# Designing a nanobody against RaiA

The target was the ribosome-associated translation inhibitor RaiA from a Candidatus Woesearchaeota archaeon.

Target sequence: MAIKYVGVNKLADVQQASVIKISNKYYEKIARCLKKEVDVSLQIKLEDVEGKRERFHIRIQVDQPSRLLRSHAAEWDLNMSLHKAYEAILREIEHKFRTKPLKWRSLIKRQQKDEL

Starting nanobody, numbered sequentially along the chain: QVQLQESGGGLVQAGGSLRLSCAASGHTDTVQGYGWFRQAPGKEREFVGAIRVLLGGTSYADSVKDRFTISRDNAKNTVYLEMNNLKPEDTAVYYCAADLWYHPETYIEEHYEYWGQGTQVTVSS

Structure prediction before any mutation:
């Protein structure tokens, strides 16, 4: 089970590293909350607003047998857009699936890992 | 929906060098990594090395580390395997494979969904 990145390879190397690092941390949280390995798709598109600045449109999809989990965020800062989109997925999991609090809460202490 | 075609195989003397190419076509922007595998006569297919599309990170089997180098030309959708200091035990059919997912483990053959037909490399003593 793993992550599929779409549109990330066209970003600068520092940005690609941020996408991978943030995504790996959130993947661990998502898999633990759902109590299984899942497939996560992350798509990034850049929106050119008035030819001056670019917004990072991020779409996240988590494949589930019973329900499809989706989120979208659009921010001027890549890292902010990533966090916003992933946090929306985690909120949807918490509200819709209501996993037992013991397992989810114990995983919070184990979420820190070095990635890269 | 991804097609892979290897080329550059052939006969080479021990201690020689050879460069293999793997041309990718079709829906290549979905590919997250490329792997090289090889199969010698009468043996199981084994991992040689891999390259990630993002950041170009490479990994190698211990038996080829420091002799083989994987690189990628993003503009041409082509992955290369440069093989140096070749040995008779490197004789095999070499396969290029594509993984559509970013997996932590790059050596697991079952993660690779698309495969080329292979190219023969023969190293004479």
């Amino acid at each position: 089970m793993a992550i599929k990145y779409v549109g990330v390879n066209k970003l600068a190397d520092v940005q690609q590293a941020s996408v991978i690092k943030i995504s790996n941390k959130y993947y661990e949280k998502i898999a633990r909350c759902l109590k299984k390995e899942v497939d996560v798709s992350l798509q990034i598109k850049l929106e050119d607003v008035e030819g001056k600045r670019e917004r990072f449109h991020i779409r996240i999809q988590v494949d589930q047998p019973s329900r499809l989990l989706r989120s979208h965020a659009a921010e001027w800062d890549l890292n902010m857009s990533l966090h916003k989109a992933y946090e929306a997925i985690l909120r949807e999991i918490e509200h819709k699936f209501r996993t037992k609090p013991l397992k989810w809460r114990s995983l919070i202490k184990r979420q820190q890992k070095d990635e890269l | 929906q991804v097609q892979l075609q290897e080329s550059g195989g052939g006969l080479v003397q021990a201690g020689g060098s050879l460069r293999l190419s793997c041309a990718a076509s079709g829906h290549t922007d979905t590919v997250q990594g490329y792997g090289w595998f090889r199969q010698a006569p009468g043996k199981e297919r084994e991992f040689v090395g891999a390259i990630r599309v993002l950041l170009g990170g490479t990994s190698y089997a211990d038996s080829v580390k420091d002799r083989f180098t994987i690189s990628r030309d993003n503009a041409k959708n082509t992955v290369y395997l440069e093989m140096n200091n070749l040995k008779p035990e490197d004789t095999a059919v070499y396969y290029c494979a594509a993984d559509l997912w970013y997996h932590p483990e790059t050596y697991i053959e079952e993660h690779y969904e698309y495969w080329g037909q292979g190219t023969q490399v023969t190293v004479s003593s």

All structures and outcomes here come from computational predictions of the interface, and no affinity was measured.

## Across the three CDR loops

The first mutant, Q32F/H103F, changed CDR1 and CDR3 and was predicted to be harmful relative to the starting design. It replaced two polar side chains with phenylalanine, which can bury a broad surface but cannot form side-chain hydrogen bonds. Neither design settled into a reliable binding pose, so there were no contacts to explain the difference. The starting design remained the running best.

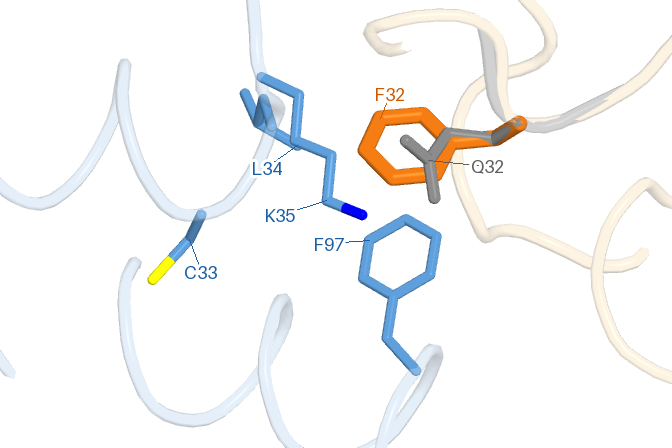
Q32F near target C33, L34, K35 and F97, with the old binder laid onto the new pose and, as in all close-ups, the old side chain gray, the new one orange and the target's residues blue. These views use one predicted model apiece and draw its polar contacts as dashes; the text follows the consensus of the predictions, so the two can differ.

L55R, in CDR2, was also predicted to be harmful and was dropped. A compact hydrophobic side chain became a long, positively charged one, which is costly to bury without a partner. The nanobody's placement was uncertain both before and after, so the cause could not be traced.

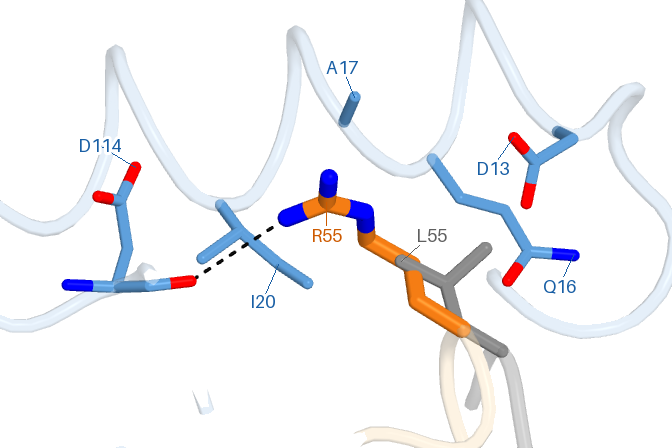
L55R with target D13, Q16, A17 and I20.

V53Y/L55F put two aromatic rings into CDR2, and the pair was predicted to be harmful. Larger side chains can add packing, but only where there is room for them. With no dependable pose to inspect, neither mutation could be singled out, and both were discarded.

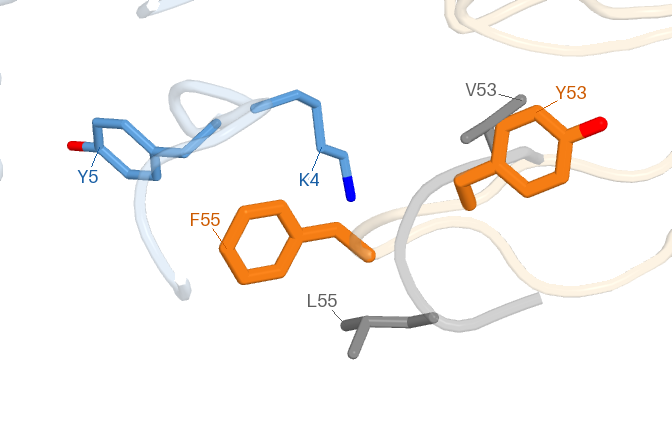
V53Y/L55F near target K4 and Y5, with the old binder laid onto the new pose.

In CDR3, W101L/H103W was predicted to be harmful as well. It effectively moved a tryptophan two places along the loop and left a smaller leucine behind. The binding geometry was still unresolved and offered no explanation, and the starting design stayed in place.

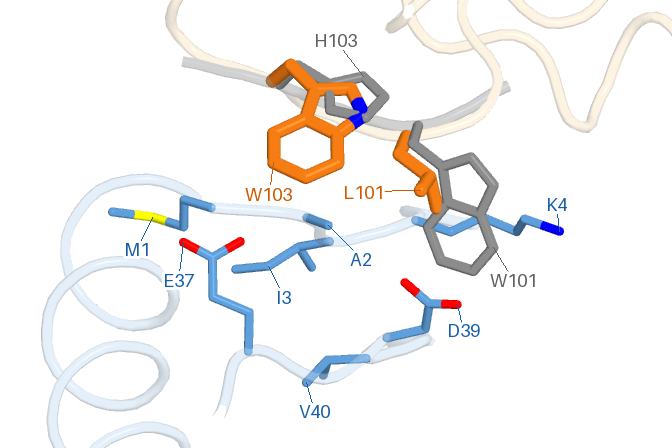
W101L/H103W with target M1, A2, I3, K4, E37, D39 and V40.

Q32N, in CDR1, was predicted to be helpful. The nanobody now took up a credible pose, in which its N32 donated or accepted a hydrogen bond at the backbone of target Y5, a strand residue. Asparagine carries the same amide as glutamine on a side chain one methylene shorter. That shorter, less flexible arm may have held the amide at a suitable distance from the strand. This mutant became the running best.

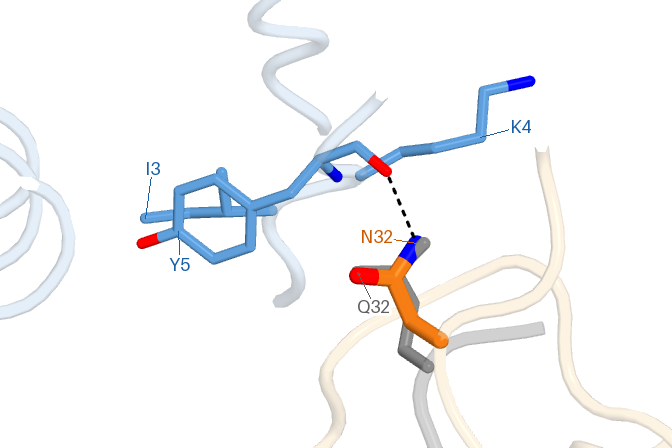
Q32N with target I3, K4 and Y5.

The CDR3 mutant L100E/P104R was predicted to be helpful when added to that design. Binder L100 had only grazed target K4, whereas E100 formed a salt bridge with it, pairing a carboxylate with the lysine's positive charge. Binder P104 had rested against target M1, but R104 made no persistent contact. The salt bridge was the likelier source of the gain, although replacing proline also frees the loop backbone, and the mutations were not tested separately. Both were carried forward.

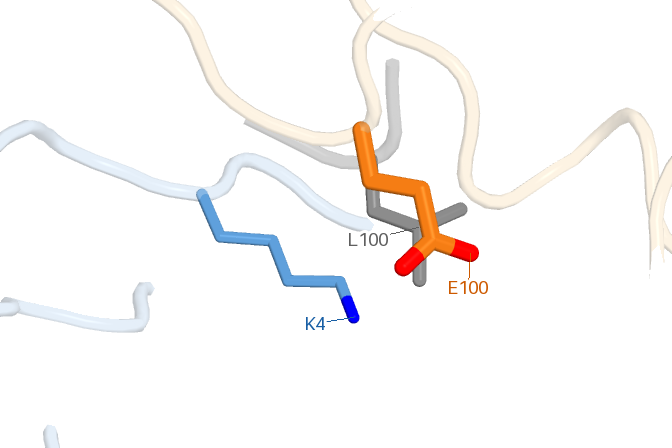
L100E with target K4.

## CDR3 and the target's N-terminal strand

Y102L, in CDR3, was predicted to be very harmful. In the running best, binder Y102 made a main-chain hydrogen bond with the backbone of target I3 and packed against target Y5 and I20. With leucine there, the pose was no longer reliable. Leucine has the same backbone groups, so the loss probably came from the side chain: a flat ring may have been needed to cover Y5 and I20 and keep the main chain aligned with the strand. Tyrosine was retained.

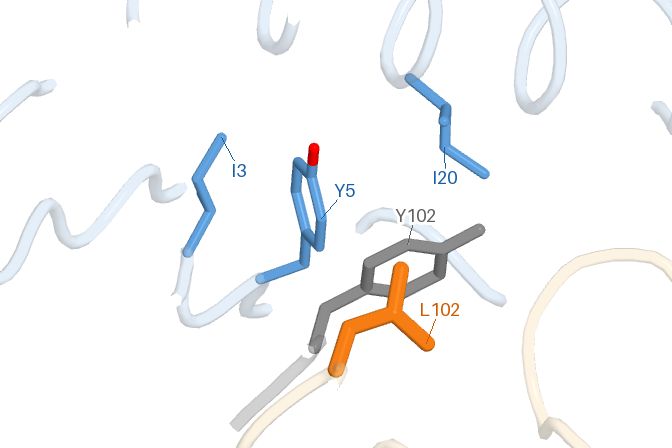
Y102L with target I3, Y5 and I20.

T30S/Y102F removed a methyl group in CDR1 and a hydroxyl in CDR3, and was predicted to be harmful. Binder S30 brushed target K4 just as T30 had. F102 kept the backbone hydrogen bond to target I3 and the packing against target Y5 and I20. These unchanged contacts did not explain the decline, and either mutation could have caused it, so neither was kept. Still, phenylalanine preserved a pose that leucine had not, which supported the idea that the ring mattered at position 102.

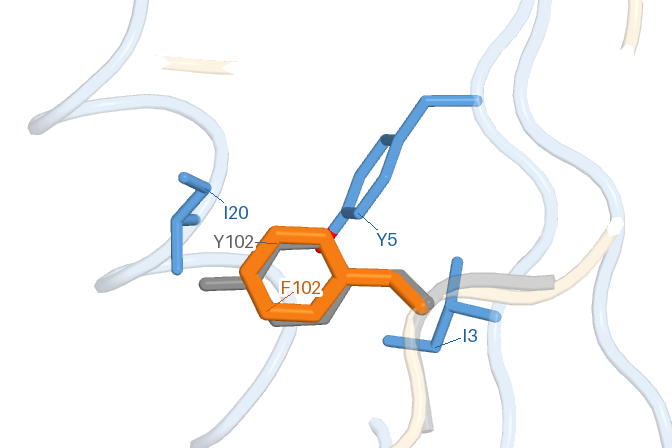
Y102F with target I3, Y5 and I20.

## The target surface around Y5 and K4

The CDR2 mutation L54Q was predicted to be harmful. Binder L54 lay against target Y5 on the strand and the helical residues V8, N9 and I20, a largely nonpolar patch. Q54 still reached Y5 and V8 but lost N9 and I20. A polar amide probably filled this patch less well than leucine's branched hydrocarbon end. The running best kept its leucine.

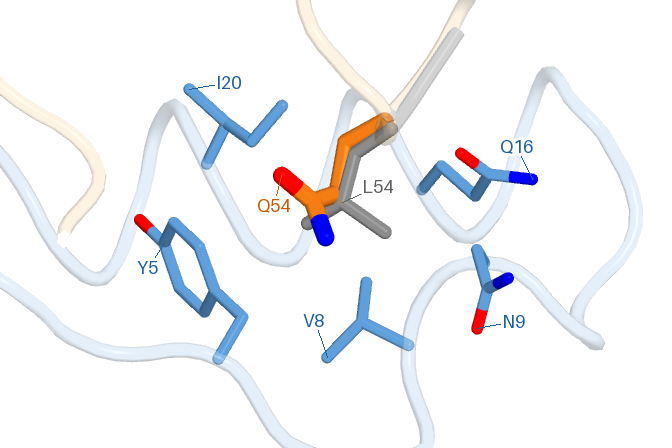
L54Q with target Y5, V8, N9, Q16 and I20, with the old binder laid onto the new pose.

N32F/W101H, spanning CDR1 and CDR3, was predicted to be strongly harmful. Binder N32 had both hydrogen-bonded to the backbone of target Y5 and packed against that residue, while binder W101 had spread over target A2, I3, K4 and D39. The mutant had no trustworthy pose. Phenylalanine could not supply the amide's hydrogen bond, and histidine offered a smaller, more polar ring than tryptophan. Either change might have been enough, and the pair was rejected.

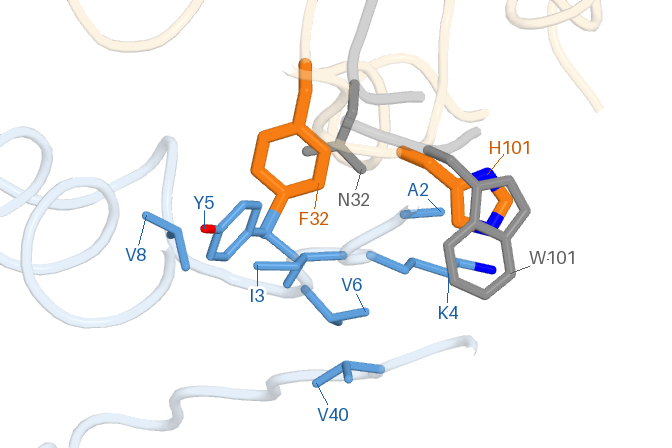
N32F/W101H with target A2, I3, K4, Y5, V6, V8 and V40.

Back in CDR2, L54D was predicted to be very harmful and was not adopted. Leucine's packing against target Y5, V8, N9 and I20 gave way to an uncertain pose. Aspartate is short and charged, so it would cover little of the patch and would give up favorable contact with water on burial. Taken with L54Q, this suggested a trend at position 54: a neutral polar group was costly, and a negative charge much more so.

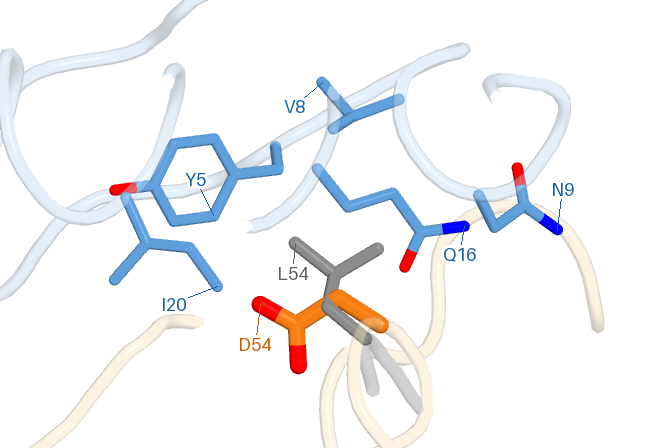
L54D with target Y5, V8, N9, Q16 and I20, with the mutant laid onto the earlier design's pose.

For E100Q/W101L, at neighboring CDR3 positions, the prediction was again strongly harmful. Binder E100 had formed the salt bridge with target K4, and W101 had covered target A2, I3, K4 and D39. The mutant could not be placed with confidence. Glutamine keeps roughly the shape of glutamate without its charge, and leucine keeps hydrophobicity without the broad indole ring. Both changes plausibly weakened the modelled hold around K4, but their shares could not be separated. Neither was carried forward.

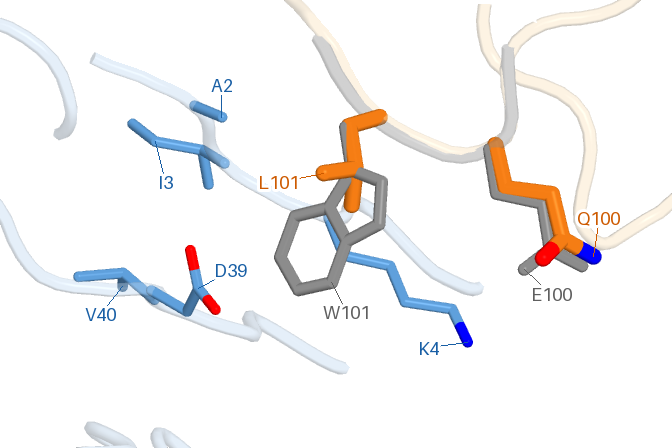
E100Q/W101L with target A2, I3, K4, D39 and V40.

N32R, alone in CDR1, was predicted to be severely harmful. The hydrogen bond and packing between binder N32 and target Y5 were no longer supported by a reliable pose. Arginine can donate hydrogen bonds, but it is much longer and would bring a positive charge near target K4. Since glutamine had also fared worse than asparagine, and phenylalanine had appeared only in unfavorable mutants, this position seemed to need a short polar side chain. N32 stayed.

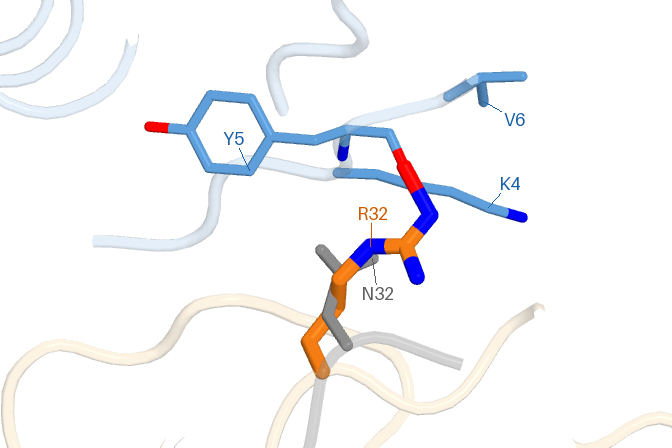
N32R with target K4, Y5 and V6.

## CDR1 and CDR3 around the target's N-terminus

V31T/D99T placed a threonine in each of CDR1 and CDR3 and was predicted to be helpful. Neither position made a lasting contact with the target, before or after. Elsewhere, however, binder T30 now packed against target K4, and binder R104 against target M1. The effect was therefore probably indirect, perhaps through a shift in loop shape after valine gained polarity and aspartate's charge was removed. The credit belonged to the pair, and this mutant became the running best.

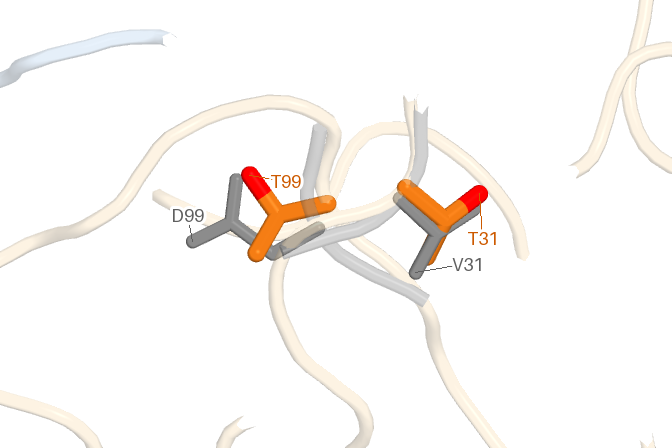
V31T/D99T, with no target residue close enough to be drawn.

R104Y, in CDR3, was predicted to be harmful. Binder R104 had packed against target M1, but Y104 found no stable contact, and binder T30 also lost its packing against target K4. Arginine's flexible chain may have reached the methionine more easily than a rigid ring could. The change at T30 suggested that the effect spread beyond the mutated loop. Arginine was kept.

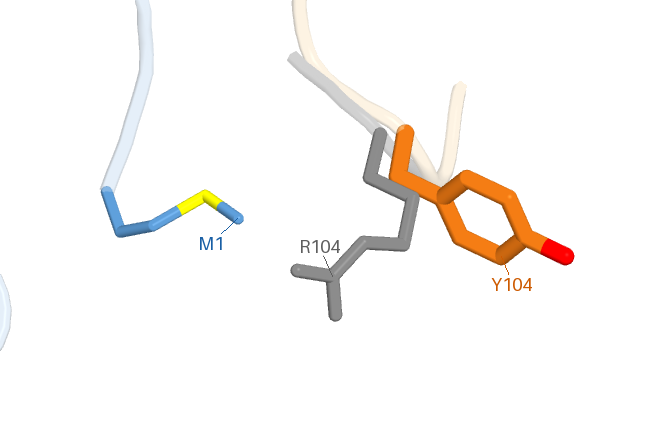
R104Y with target M1.

The CDR3 mutation W101E was predicted to be very harmful. Whereas binder W101 packed against target A2, I3, K4 and D39, E101 kept only the packing with A2 and brought its negative charge close to that of D39. Lost surface and charge repulsion probably both contributed. Glutamate had suited position 100, where it paired with a lysine, but one residue along it faced an aspartate. The running best was unchanged.

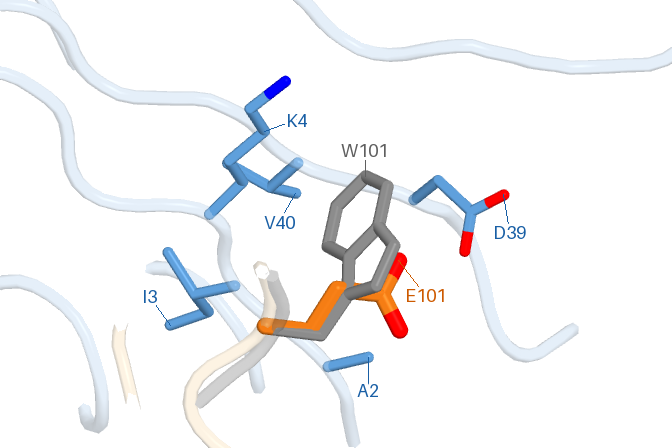
W101E with target A2, I3, K4, D39 and V40.

## What this target wants from a binder

The best design overall carried V31T/Q32N/D99T/L100E/P104R. It was predicted to be far better than the start, although confidence in its modelled interface was only moderate.

Final nanobody: QVQLQESGGGLVQAGGSLRLSCAASGHTDTTNGYGWFRQAPGKEREFVGAIRVLLGGTSYADSVKDRFTISRDNAKNTVYLEMNNLKPEDTAVYYCAATEWYHRETYIEEHYEYWGQGTQVTVSS

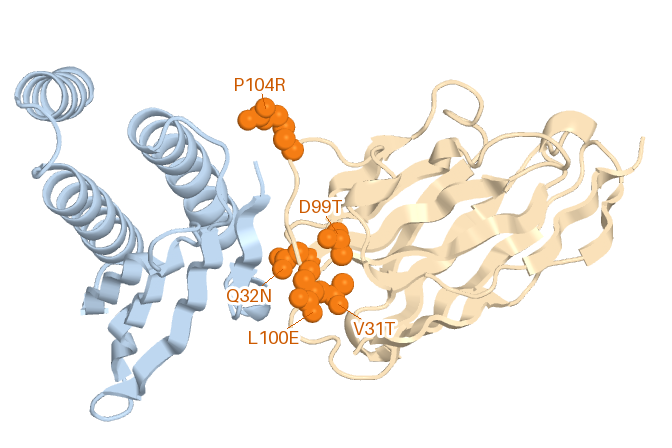
The whole final complex, with the target pale blue, the binder pale orange and the side chains that differ from the start shown as orange spheres.

The predictions favored a binder that engaged the target's N-terminal strand through both its backbone and its side chains. At binder position 32, they favored a short amide that could hydrogen-bond to the backbone of target Y5. At position 102, they favored an aromatic ring, with tyrosine in the best design, packing against target M1, Y5 and I20 while its main chain paired with target I3. Binder W101 supplied a broad surface over target A2, I3, K4 and D39, and E100 supplied a negative partner for K4, although its contribution was never isolated.

On the helical side of the site, the predictions favored a hydrophobic leucine at binder position 54, against target Y5, V8, N9 and I20. Binder L55 packed against target D13, Q16, A17 and I20, and its backbone hydrogen-bonded to Q16, but alternatives there were tried only before a reliable pose existed. At the rim, binder T30 lay against target K4 and R104 against target M1, apparently supported by the threonine pair at binder positions 31 and 99.

The predictions disfavored long or bulky side chains at binder position 32, polar or acidic ones at 54, loss of the ring at 102, and tyrosine at 104. At position 101, every mutant lacking tryptophan fared worse, and a negative charge beside target D39 was a particular thing to avoid.